Engineer: The target is a DUF6881 domain-containing protein from Ponticaulis sp., possibly just one domain of it: MADYLAVSWRHDFEEEPDLIYYEVQEDSSVTRMVEHFKDGALVRDNLELATAREDSETPLTCLCGGQFPAADKIDQVMKPPQFDVKPIAPRRFEGLFRAARNKD

The starting binder is a nanobody, numbered sequentially rather than by an antibody scheme: QVQLVESGGGLVRPGGSLRLSCAASGSISSGYNMGWYRQAPGKQRELVARISPYGDIDYADSVKGRFTISRDNAKNAVYLQMNSLKPEDTAVYYCNAEHVVRANAEYWGQGTQVTVSS

How does it sit?

Analyst: All structures and outcomes here are computed, not measured, and may be mistaken. The binder's CDR1 meets target loop residues F13, E15 and E16, while CDR2 lies against F13, W9 and Q82. In CDR3, H99, V100 and V101 cover the target's W9, R102 pairs with its E16 and E35, and A103 and N104 hydrogen-bond to the backbone of its L63.

Engineer: Would the first step, P53I in CDR2, make the binder better?

Analyst: Probably not; it looks unchanged. The pose shifts, and position 53 trades target F13 for F83. Binder Y54 gains hydrogen bonds to the target backbone at V77 and K79, while CDR1 loses three to E15 and E16. These may cancel, and proline stays.

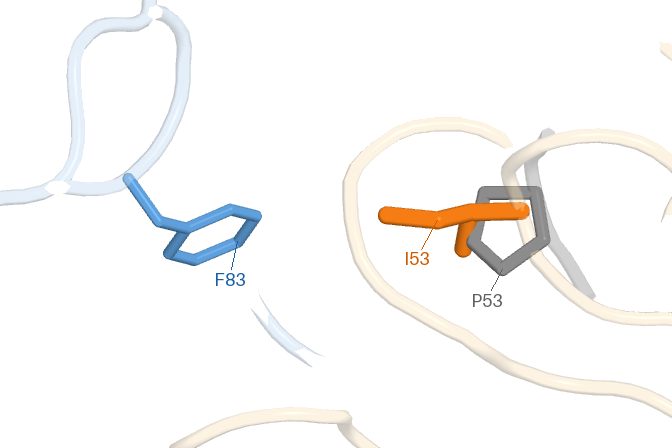
P53I near target F83, with the old binder overlaid on the new pose, the old side chain gray, the new orange and target residues blue. In every panel, a dashed line is a polar contact in that particular model; only those that persist from model to model count as bonds in the text.

Engineer: Does the S30G and N104G variant retain less affinity than the running best?

Analyst: Yes, it is predicted to retain less. Binder S30 loses its hydrogen bonds to target E15 and E16, and N104 its backbone bond to L63. Both glycines only graze the target, and either could be responsible.

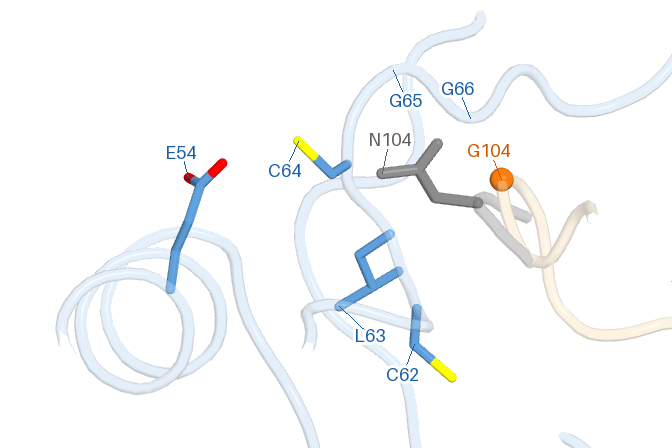
N104G beside target C62, L63, C64, G65 and G66.

Engineer: How does R102G affect the thermodynamic favourability of binding?

Analyst: It drops sharply in the prediction, and no reliable pose emerges. Glycine cannot replace arginine's salt bridges to target E16 and E35, which suggests they anchor CDR3.

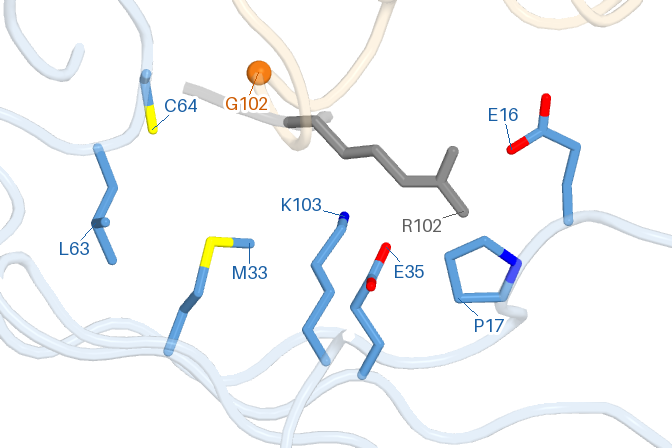
R102G with target E16, E35 and L63.

Engineer: Would N104D improve the binder?

Analyst: Probably not; it looks far worse, with no dependable pose. Asparagine rests on target C62 and G65. Aspartate is similar in shape, so its negative charge may be the problem on this acidic target.

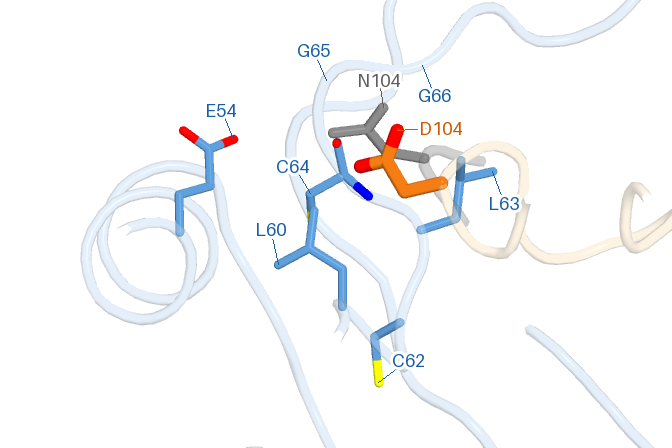
N104D with target E54, C62, L63 and G65.

Engineer: Does the variant with H99Y and V101D retain less affinity?

Analyst: Yes, far less is expected, and its placement is uncertain. Binder H99 ordinarily hydrogen-bonds to target E16, and V101 sits against W9, I20 and F83. Burying a charge there is plausibly costly, though the tyrosine may contribute too.

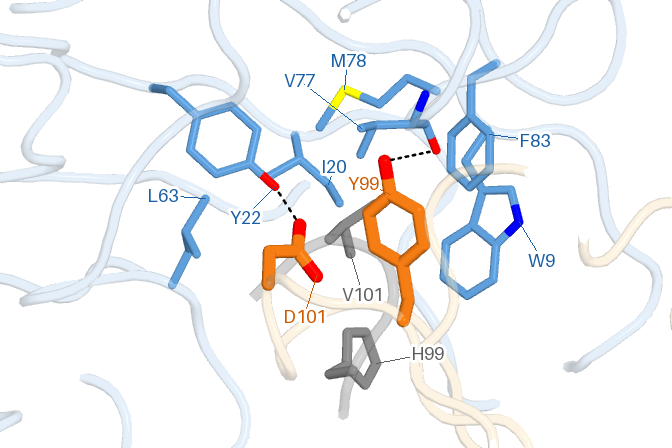
H99Y and V101D with target W9, I20, Y22 and F83.

Engineer: What do S29K and A103F do to the favourability of binding?

Analyst: It goes up in the model, and this becomes the running best. Alanine touches target V30 and G66, whereas phenylalanine spreads over Y22, G66, Q67, F68, P69 and M78, a largely hydrophobic pocket. Binder N104 gains hydrogen bonds to the target backbone at C62 and C64. K29 loses serine's bond to E16 and only brushes F13. The ring is the likelier cause, though this step cannot separate the two.

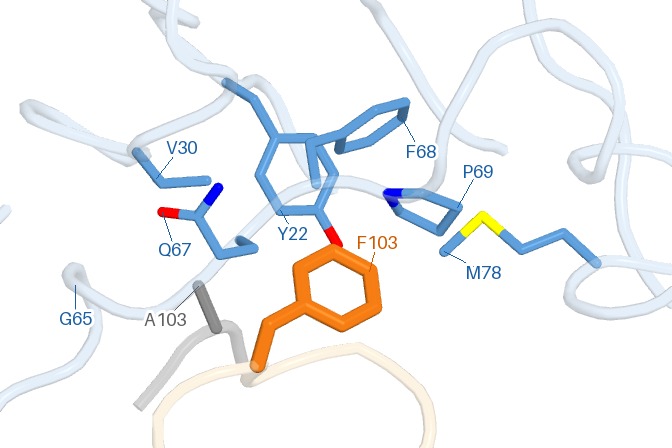
A103F with target Y22, Q67, F68, P69 and M78.

Engineer: Would R102Y with A105T make it better?

Analyst: Probably not; it looks worse. Tyrosine lies against target P17, M33 and T61 and hydrogen-bonds to E35, but both salt bridges go. Binder position 105, previously free, now skims T61. The lost charge is the likelier explanation.

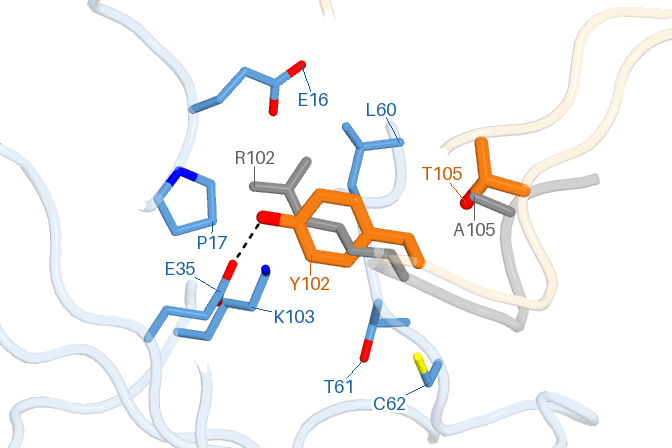
R102Y and A105T with target E16, P17, E35 and T61.

Engineer: Does the F103A and A105E variant retain less affinity than the running best?

Analyst: Yes, much less, by prediction. Alanine withdraws from the pocket to target V30 and G66, and binder N104 loses both bonds to the target backbone. E105 gains contact with target T61, but its own effect is unclear.

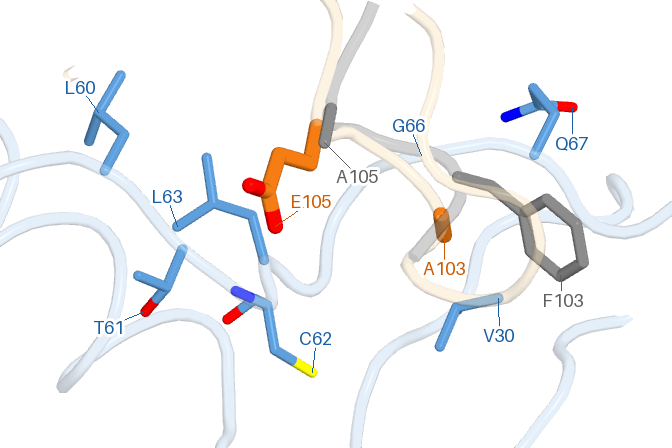
F103A and A105E with target V30, T61 and G66.

Engineer: How is favourability affected by Y54F with N104G?

Analyst: It appears unaffected in the model. Phenylalanine loses the hydrogen bond to target W9 but still lies against W9, F13 and Q82. Glycine exchanges asparagine's bonds to C62 and C64 for a backbone bond to G65. Neither the hydroxyl nor the amide seems essential here.

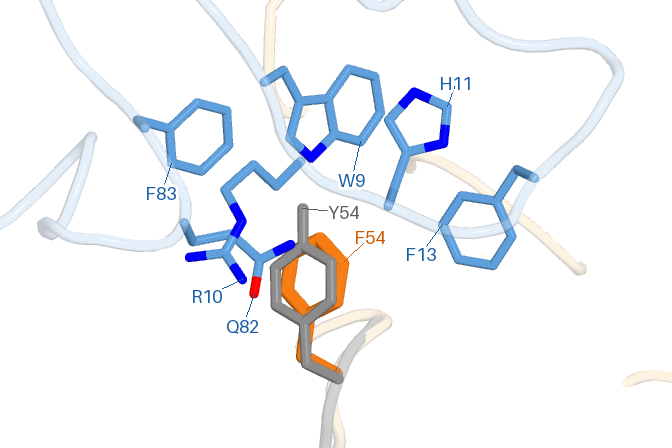
Y54F with target W9, F13 and Q82.

Engineer: Would V101I with A105Q help?

Analyst: Probably not; it looks unchanged. Isoleucine keeps valine's contacts with target W9 and I20 and its backbone bond to Y22, and adds F83. Q105 hardly reaches target C62. The patch seems to accept either branched hydrophobic residue.

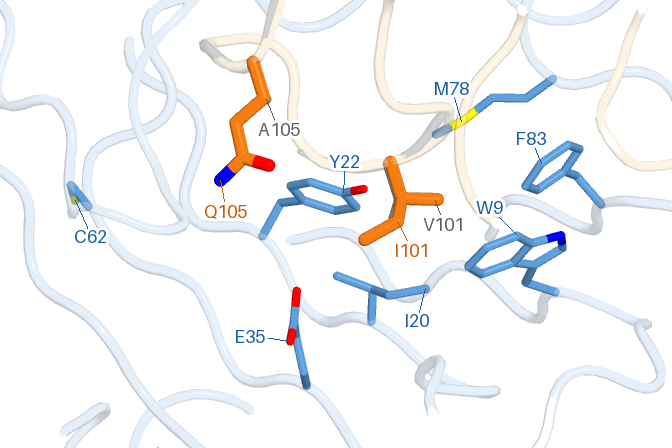
V101I and A105Q with target W9, I20, Y22, C62 and F83.

Engineer: Does the D58W and F103P variant retain less affinity?

Analyst: Yes, less is predicted. Binder position 58 makes no lasting contact with either side chain. Proline touches target Y22, V30, M33 and G66 but gives up Q67, F68, P69 and M78, so poorer filling of the pocket probably explains the loss.

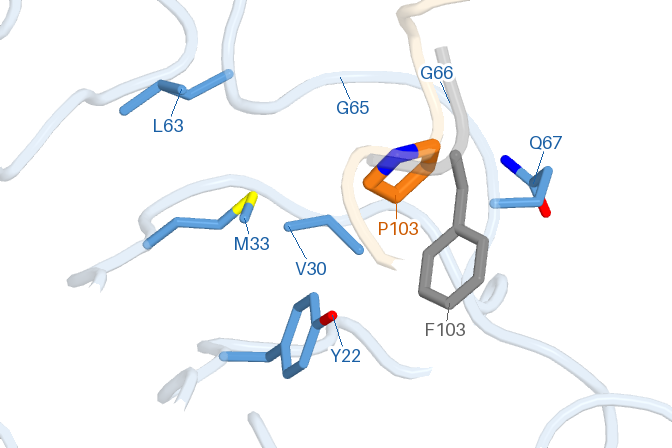
F103P with target Y22, V30, M33 and G66.

Engineer: What happens to favourability with H99K and N104R?

Analyst: The computed favourability falls steeply. K99 leaves target W9 and forms a salt bridge with E16, while binder R102 loses its own to E16, perhaps through competition. R104 keeps the bond to target C64 but loses the one to C62. Extra positive charge is evidently no guarantee, even on an acidic target.

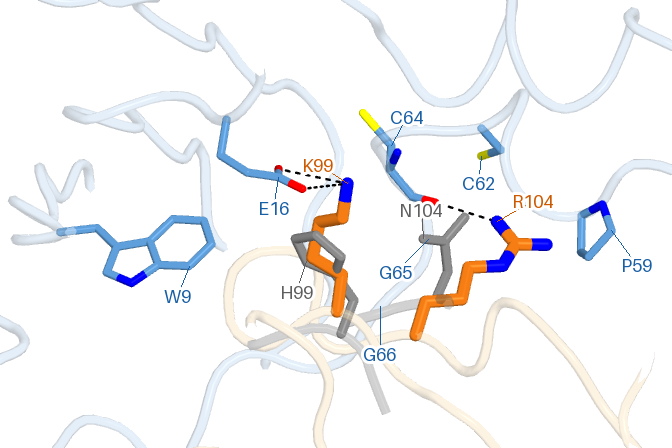
H99K and N104R with target W9, E16, C62 and C64.

Engineer: Would F103T make the binder better?

Analyst: Probably not; it looks far worse. Threonine hydrogen-bonds to the backbone of target G65 and touches V30, G66 and Q67, but misses Y22, F68, P69 and M78. One polar bond apparently cannot repay that lost burial.

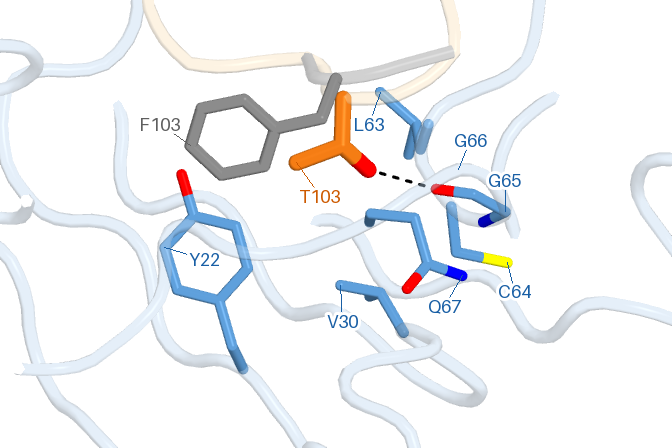
F103T with target Y22, V30, G65, G66 and Q67.

Engineer: Does the variant with F103A alone retain less affinity?

Analyst: Yes, far less is expected. Alanine reaches only target C64 and G66, and binder R102 ends up near the like charge of the target's K103. With K29 still present, this step isolates the ring and supports crediting A103F for the earlier gain.

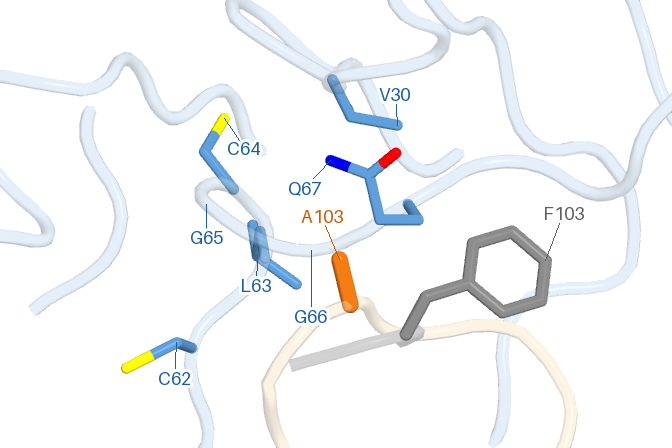
F103A with target V30, C64, G66 and Q67.

Engineer: How does Y107N, at the end of CDR3, affect favourability?

Analyst: It is predicted to stay about level. Neither side chain holds a contact with the target, and added packing between binder H99 and target E16 makes no evident difference.

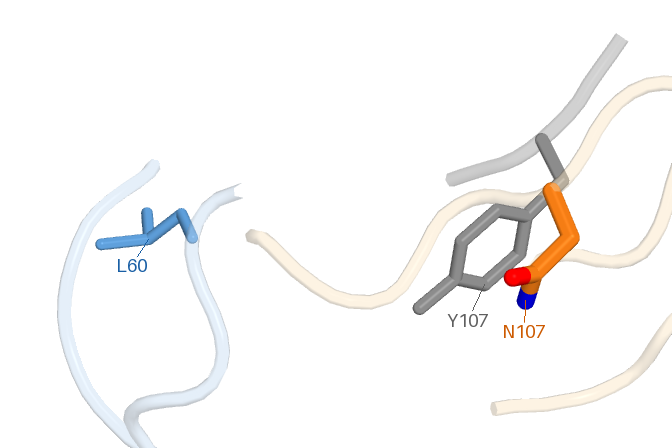
Y107N with target L60.

Engineer: Would Y54H be an improvement?

Analyst: Probably, yes, and it becomes the running best. Histidine keeps the hydrogen bond to target W9 and the contact with Q82, but lies against H11 instead of F13 and W9. Binder D58 also gains a salt bridge to target K79. The smaller ring may fit this polar edge better.

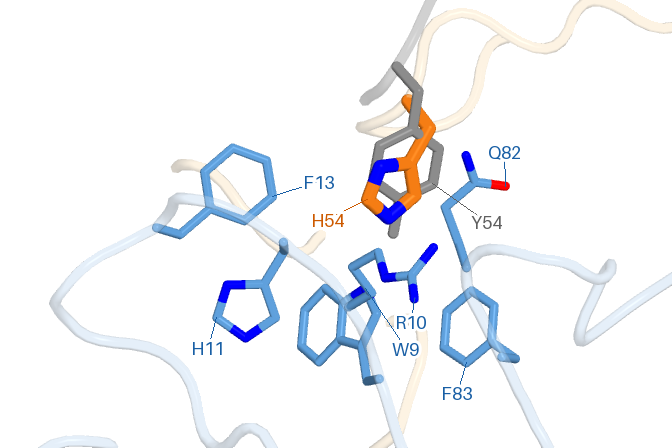
Y54H with target W9, H11, F13 and Q82.

Engineer: Does the D56S variant, in CDR2, retain less affinity?

Analyst: No, the model has it retaining about the same. Aspartate only skirts target K79 and Q82, and serine only K79, so the charge seems to matter little.

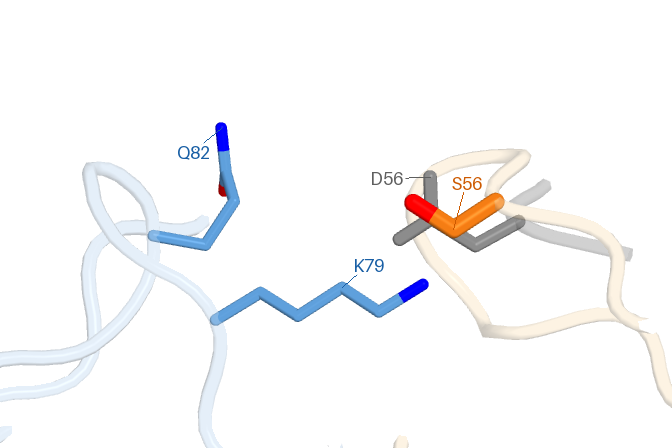
D56S with target K79 and Q82.

Engineer: How do S30G and N104G affect favourability on this running best?

Analyst: The prediction is essentially unchanged. G30 loses serine's hydrogen bond to target E15, G104 replaces packing on G65 with a backbone bond to it, and the salt bridge from binder D58 to target K79 disappears. The same pair hurts the starting design, so F103 and H54 may make these contacts more dispensable.

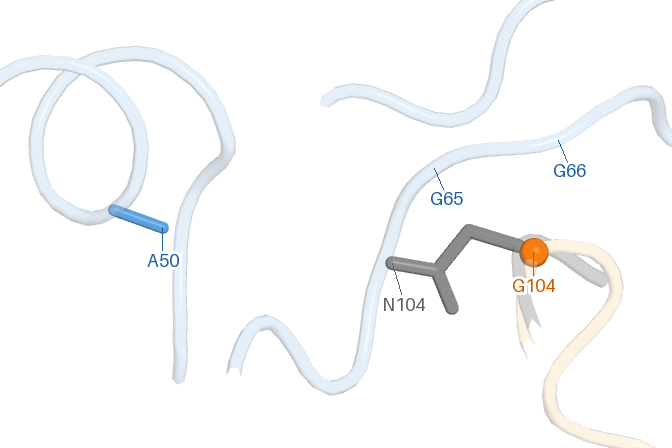
N104G with target A50, G65 and G66.

Engineer: Which design is best overall?

Analyst: The one carrying S29K, A103F and Y54H: QVQLVESGGGLVRPGGSLRLSCAASGSIKSGYNMGWYRQAPGKQRELVARISPHGDIDYADSVKGRFTISRDNAKNAVYLQMNSLKPEDTAVYYCNAEHVVRFNAEYWGQGTQVTVSS

It is predicted to bind far better than the start, with moderate confidence in the modelled interface.

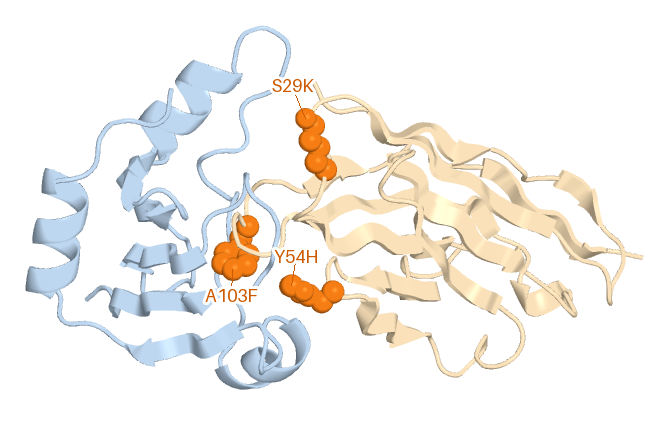
The whole final complex, with the target pale blue, the binder pale orange and side chains that differ from the start as orange spheres.

Engineer: What does this target want from a binder?

Analyst: The predictions favor an interface carried by CDR3. Position 103 wants a large hydrophobic ring against target Y22, F68, P69 and M78. Position 102 wants arginine bridging E16 and E35, and 101 a branched hydrophobic residue against W9 and I20, with binder H99 and V100 also covering W9. In CDR2, histidine at 54 is preferred beside the target's W9, H11 and Q82. Binder positions 56 and 107 look tolerant, as do 30 and 104 toward glycine once F103 and H54 are present.

They argue against shrinking 103, removing the charge at 102, or placing aspartate at 104. H99Y with V101D and H99K with N104R are also best avoided, though those replacements are judged only as pairs.